# Nanobody design against an Amycolatopsis DUF4240 domain-containing protein

The site on this DUF4240 domain-containing protein from Amycolatopsis posed a mixed chemical problem. Its helices and loops placed leucines, isoleucines and alanines beside several glutamates and an arginine, so a nanobody had to cover a greasy surface while accommodating charges of both signs.

Target sequence: MGERFLWRLIATAREQSGPDTLAGVRRLLEEEAAPEVIRFHRELVGVHRRARGWDLLAAFGTLPGAGGIAGFADAISWLVLRGRRDFRRVLADPDELASWAVEPGEIAAAAGLLRAAPERLLPPHDPEEDRRVFEEAIRQALGVAEPAGPPPGEPLQTDRESLRRRYPRLVARYGLAAPDLMPGQR

Starting nanobody: QVQLVESGGGSVQAGGSLRLSCAASGNIRNIVLMGWFRQGPGKEREGVASINVKDGSTYYTDSVKGRFTISQDNAKNTIYLQMNSLKPEDTAMYFCAGSFMPIKNVFRAKDYFYWGRGTQVTVSS

Numbering runs sequentially along each chain and follows no antibody scheme. All structures were computed, and every verdict on binding came from a predicted interface, with nothing measured. Each step applied its swaps to the best design so far and was compared with it.

Step 1. F100L and R108N changed the binder's CDR3. Phe100 had packed against the target's Ile38, Ala137, Ile138 and Ala141. Arg108 had formed a salt bridge and a backbone hydrogen bond with the target's Glu30, while lying near its like-charged Arg120. With these swaps, predicted affinity fell. No reliable pose emerged, and the loss of either the ring or the charge could have been responsible.

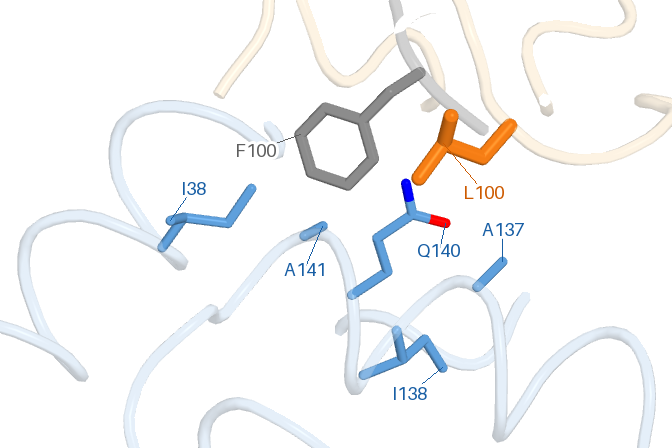
F100L beside the target's Ile38, Ala137, Ile138 and Ala141, with the old side chain gray, the new one orange and target residues blue. These views use one predicted model apiece and draw its polar contacts as dashes; some don't hold up in repeat predictions, and the text doesn't count them.

Step 2. S57R replaced a CDR2 serine that had no steady contact with the target. On this prediction, the swap made binding weaker. The variant could not be placed with confidence, and the contacts offered no explanation.

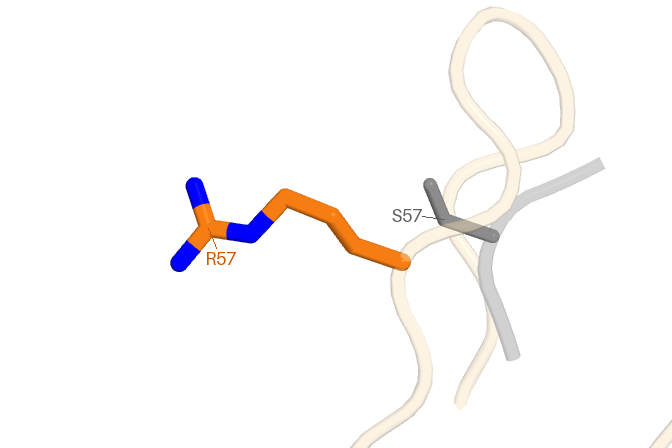
S57R, with no target residue close enough to draw.

Step 3. I103M altered a CDR3 isoleucine that only grazed the target's Leu121 and Pro123. Computed binding was far down against the best design so far. The complex had no dependable geometry. Since isoleucine contributed so little contact, its branched side chain may have been supporting the loop's shape.

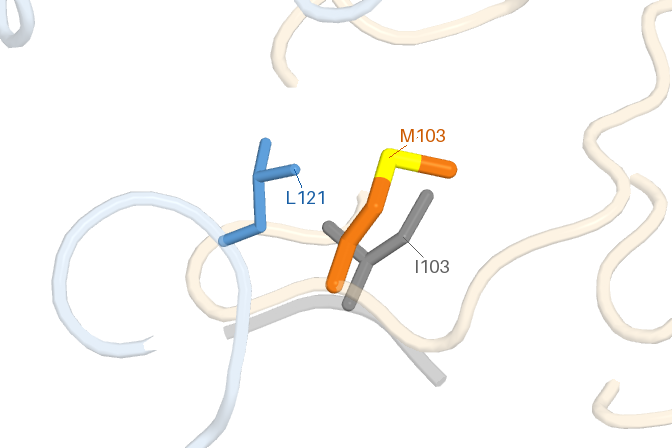
I103M near the target's Leu121.

Step 4. M101L changed a CDR3 methionine that lay against the target's Leu121, Leu122, Phe134 and Ala137. The variant was predicted to bind far better and became the best design so far. Leu101 kept all those partners except Ala137. Elsewhere, the binder's Phe100 reached the target's Leu142, Lys110 hydrogen-bonded to the Glu30 backbone, and Asp111 packed on Leu121. A compact, less flexible side chain probably let the whole loop settle more snugly.

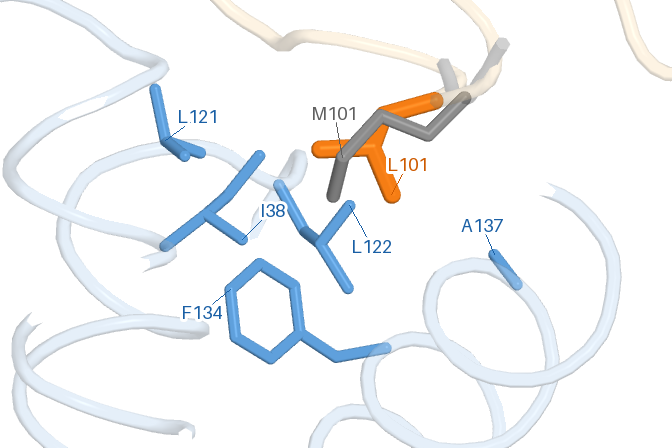
M101L among the target's Ile38, Leu121, Leu122, Phe134 and Ala137.

Step 5. F113A removed a CDR3 ring that rested on the target's Pro35, Ile38 and Leu142. The complex was expected to form about as readily, and the swap was not kept. Ala113 just brushed Pro35. The binder's Leu101 traded the target's Leu121 for Ile38, and Lys104 picked up packing on Leu121, which may have offset the missing ring.

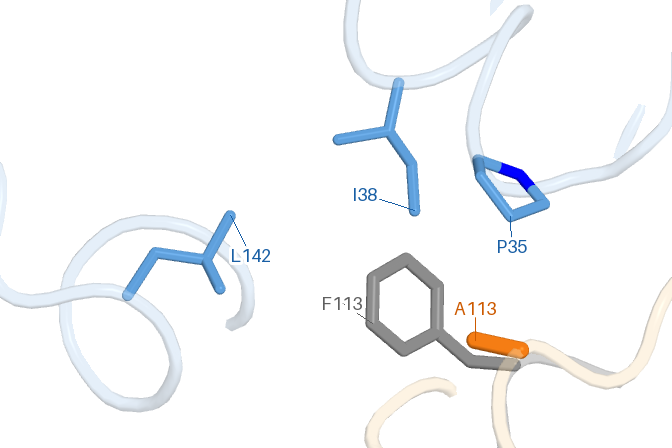
F113A beside the target's Pro35, Ile38 and Leu142.

Step 6. D111K and Y112F were made together in CDR3. Asp111 had formed a salt bridge with the target's Arg120 and packed on Leu121, while Tyr112 had scarcely met Ala34. The modelled complex bound far less tightly. Its pose was uncertain. Putting a positive charge opposite Arg120 was the likelier cause, although this step did not separate the swaps.

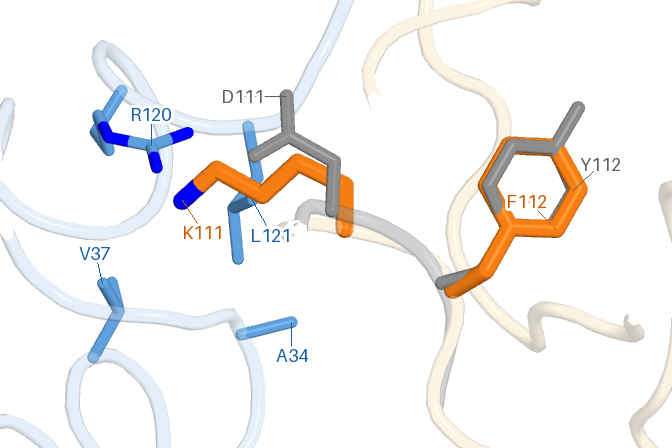
D111K and Y112F laid onto the earlier design's pose, near the target's Ala34, Arg120 and Leu121.

Step 7. K104E reversed a CDR3 charge. Lys104 had hydrogen-bonded to the backbone of the target's Glu119, paired backbone to backbone with Leu121, and packed on Leu122 and Pro123. Predicted affinity fell steeply. No convincing pose was found. Glutamate cannot donate a side-chain hydrogen bond to a backbone carbonyl as lysine can, and it may also have been repelled by Glu119.

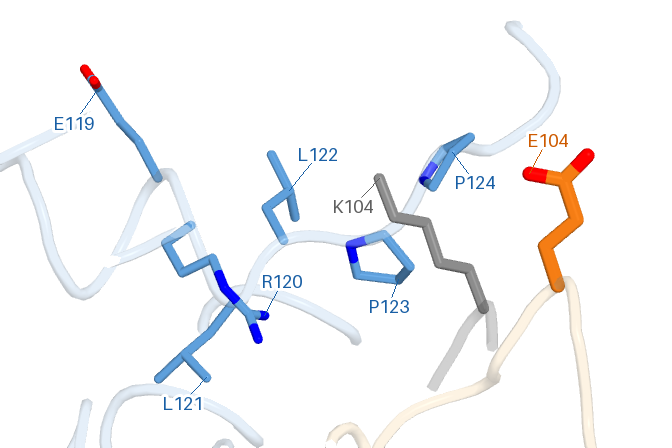
K104E alongside the target's stretch from Glu119 to Pro124.

Step 8. P102F and K104D replaced a binder proline that packed on the target's Leu122 and the same lysine that gripped Glu119 to Pro123. The pair was predicted to make binding far weaker. The model gave no trustworthy placement. An acid at 104 plausibly repeated the problem of step 7, so the effect of exchanging a rigid proline for a bulky ring remained unknown.

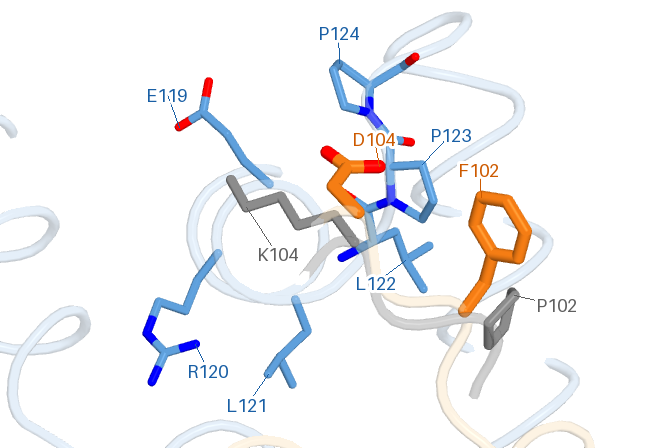
K104D and P102F laid onto the earlier design's pose, beside the target's Glu119 to Pro124.

Step 9. S57R in CDR2 was combined with N105H in CDR3, where neither old residue had steadily touched the target. Computed binding was up, and both swaps were carried forward. The new residues made no steady contact either, leaving the gain unexplained. S57R alone had done worse in step 2, but that was before M101L, so the gain could not be assigned to His105.

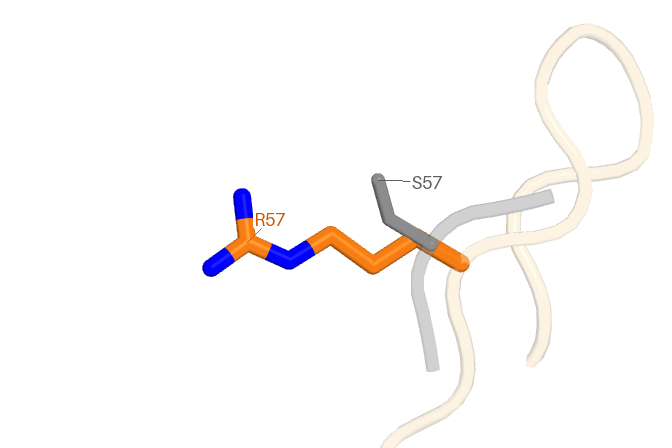
S57R, shown without target residues because none lay close enough.

Step 10. F113Y added a hydroxyl to the binder ring lying on the target's Pro35, Ile38 and Leu142. The variant was predicted to bind better and became the best design so far. Tyr113 kept the same partners, and the binder's Leu101 gained contact with Ile38. No new hydrogen bond appeared. Because alanine had also been tolerated here, the benefit may have come from a subtle adjustment of neighbouring packing.

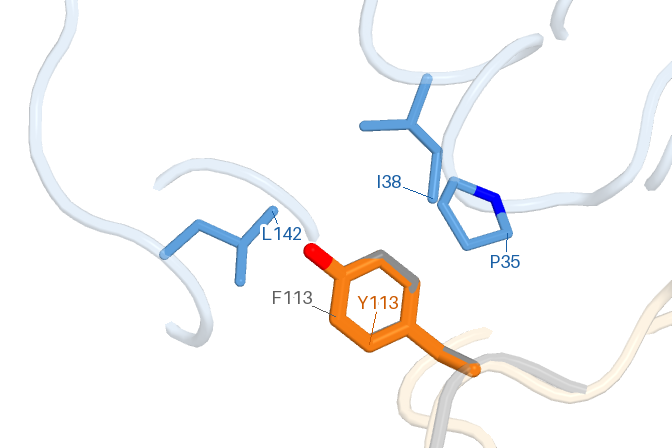
F113Y against the target's Pro35, Ile38 and Leu142.

Step 11. N27D in CDR1 was paired with Y112R in CDR3. Asn27 had hydrogen-bonded to the backbone of the target's Ala141, and Tyr112 had only skimmed Ala34. The complex was expected to form far less readily. Its arrangement was unresolved. Aspartate lacks asparagine's amide donor, and arginine added positive charge next to the binder's Asp111, so either could have disturbed the interface.

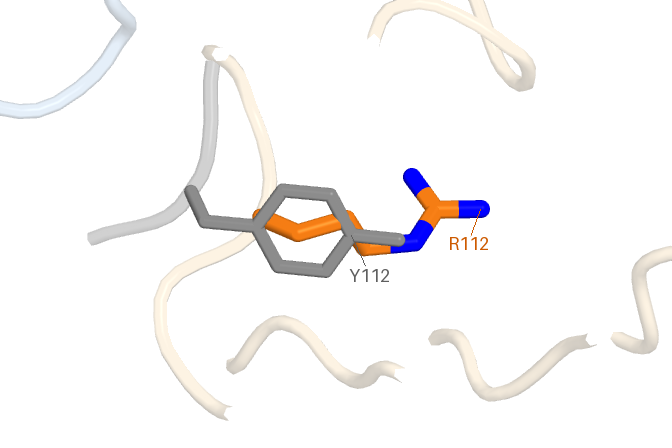
Y112R, with no target residue near enough to show.

Step 12. D111I put a hydrocarbon in place of the binder aspartate that paired with the target's Arg120 and touched Leu121. The modelled complex bound far less tightly. No confident pose remained. This single swap suggested that a greasy side chain near Leu121 could not substitute for the salt bridge.

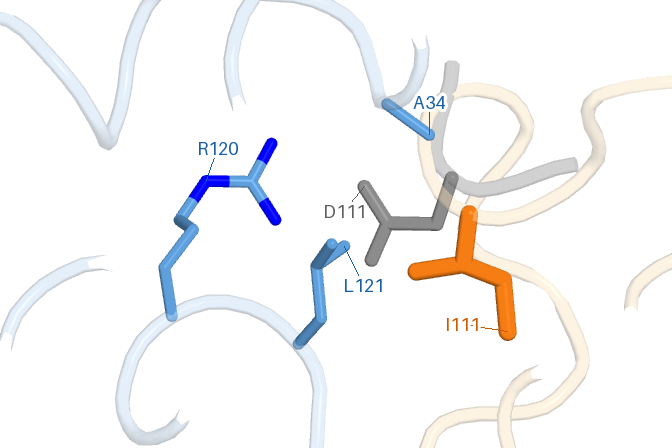
D111I laid onto the earlier design's pose, near the target's Ala34, Arg120 and Leu121.

Step 13. L101I moved the branch point of the binder side chain packed on the target's Ile38, Leu122 and Phe134. Predicted affinity held roughly steady, and leucine stayed. Ile101 kept Leu122 and Phe134 but lost Ile38, while the binder's Ile103 gained packing on Leu121. The pocket seemed to accept either branched isomer.

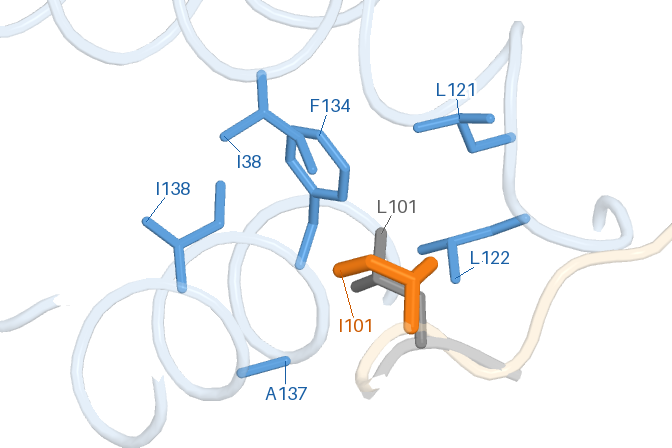
L101I among the target's Ile38, Leu121, Leu122, Phe134, Ala137 and Ile138.

Step 14. Y112F took the hydroxyl from the binder tyrosine that grazed the target's Ala34. On this prediction, binding was little different, and the swap was not adopted. Phe112 touched Ala34 just as lightly. The hydroxyl appeared dispensable, which pointed further toward D111K as the cause of the loss in step 6.

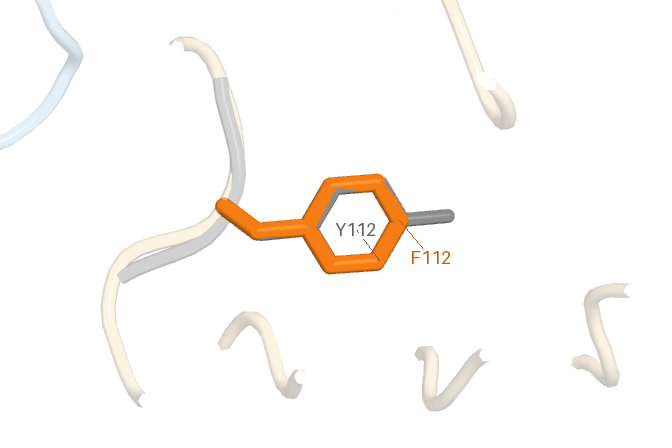
Y112F, with no target residue within drawing range.

Step 15. F100L and Y113L replaced two binder rings. Phe100 had covered the target's Ile38, Ala137, Ile138, Ala141 and Leu142, and Tyr113 had covered Pro35, Ile38 and Leu142. Computed binding was far down. Leu100 only brushed Ala137 and Ala141, and Leu113 lost Leu142. In CDR1, Asn27 and Asn30 lost their hydrogen bonds to the backbones of Ala141 and Gln140, and Asn30 no longer packed on Gln140. Given the tolerance for alanine at 113, an underfilled site at 100 was the more plausible cause, though it was not isolated.

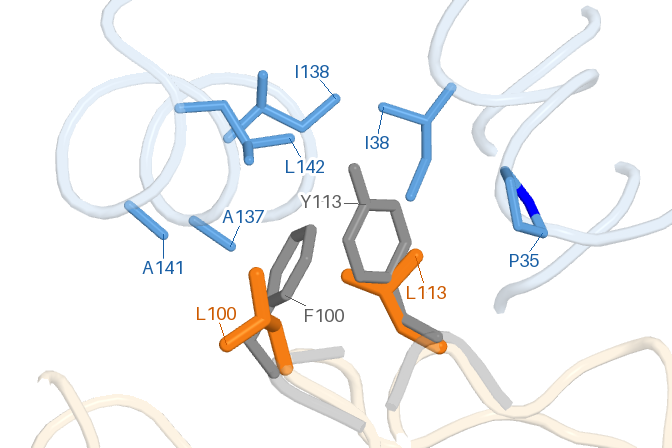
F100L and Y113L facing the target's Pro35, Ile38, Ala137, Ile138, Ala141 and Leu142.

Step 16. F100T and I103V shrank the binder's phenylalanine, which spanned the same hydrophobic patch, and its isoleucine at the edge of the target's Leu121 and Pro123. The variant was predicted to bind far worse. It had no well-defined pose. Small, polar threonine probably covered the patch poorly, but position 103 had also proved sensitive in step 3.

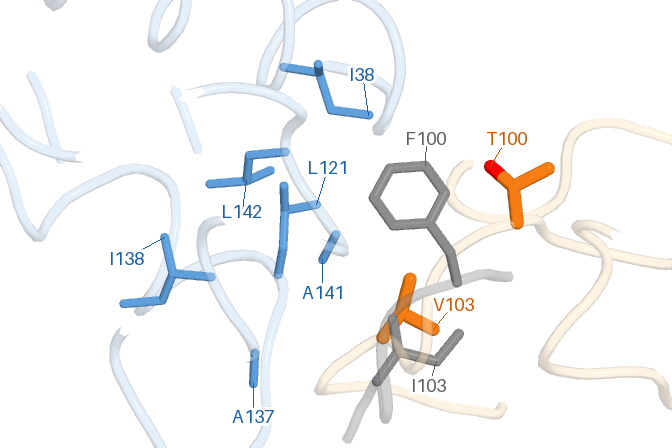
F100T and I103V near the target's Ile38, Leu121, Ala137, Ile138, Ala141 and Leu142.

The best design overall came from step 10 and carried S57R, M101L, N105H and F113Y. It had a confidently modelled interface and was predicted to bind far better than the start.

Final nanobody: QVQLVESGGGSVQAGGSLRLSCAASGNIRNIVLMGWFRQGPGKEREGVASINVKDGRTYYTDSVKGRFTISQDNAKNTIYLQMNSLKPEDTAMYFCAGSFLPIKHVFRAKDYYYWGRGTQVTVSS

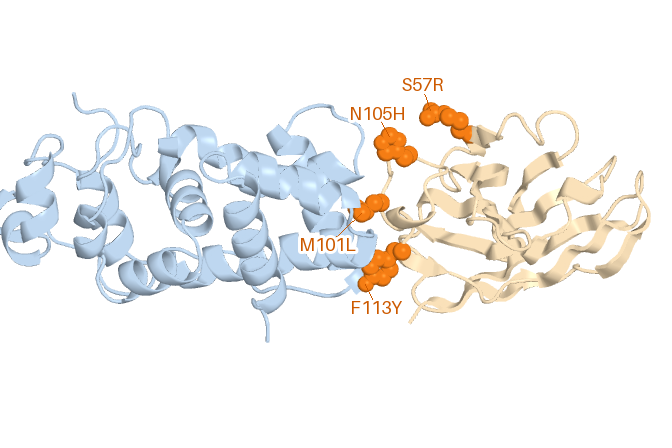
The final complex, with the target pale blue, the binder pale orange and the side chains that differ from the start as orange spheres.

The predictions favored a hydrophobic CDR3 core flanked by specific polar contacts. Binder position 101 did best with leucine or isoleucine against the target's Leu122 and Phe134. Phenylalanine at 100 covered Ile38 and the helix from Ala137 to Leu142, and every variant that shrank it did worse, although each carried a second swap. Tyrosine was preferred at 113, over Pro35, Ile38 and Leu142, but a ring was not essential there.

Around that core, the predictions favored an acid at binder position 111 facing the target's Arg120, and lysine at 104 for the Glu119 backbone. The best design also kept Arg108 and Lys110 at Glu30, and Asn27 and Asn30 on the backbones of Ala141 and Gln140, though none of these was tested alone. The changes to avoid were an acid at 104, loss of the acid at 111, methionine at 103 and, probably, a smaller side chain at 100.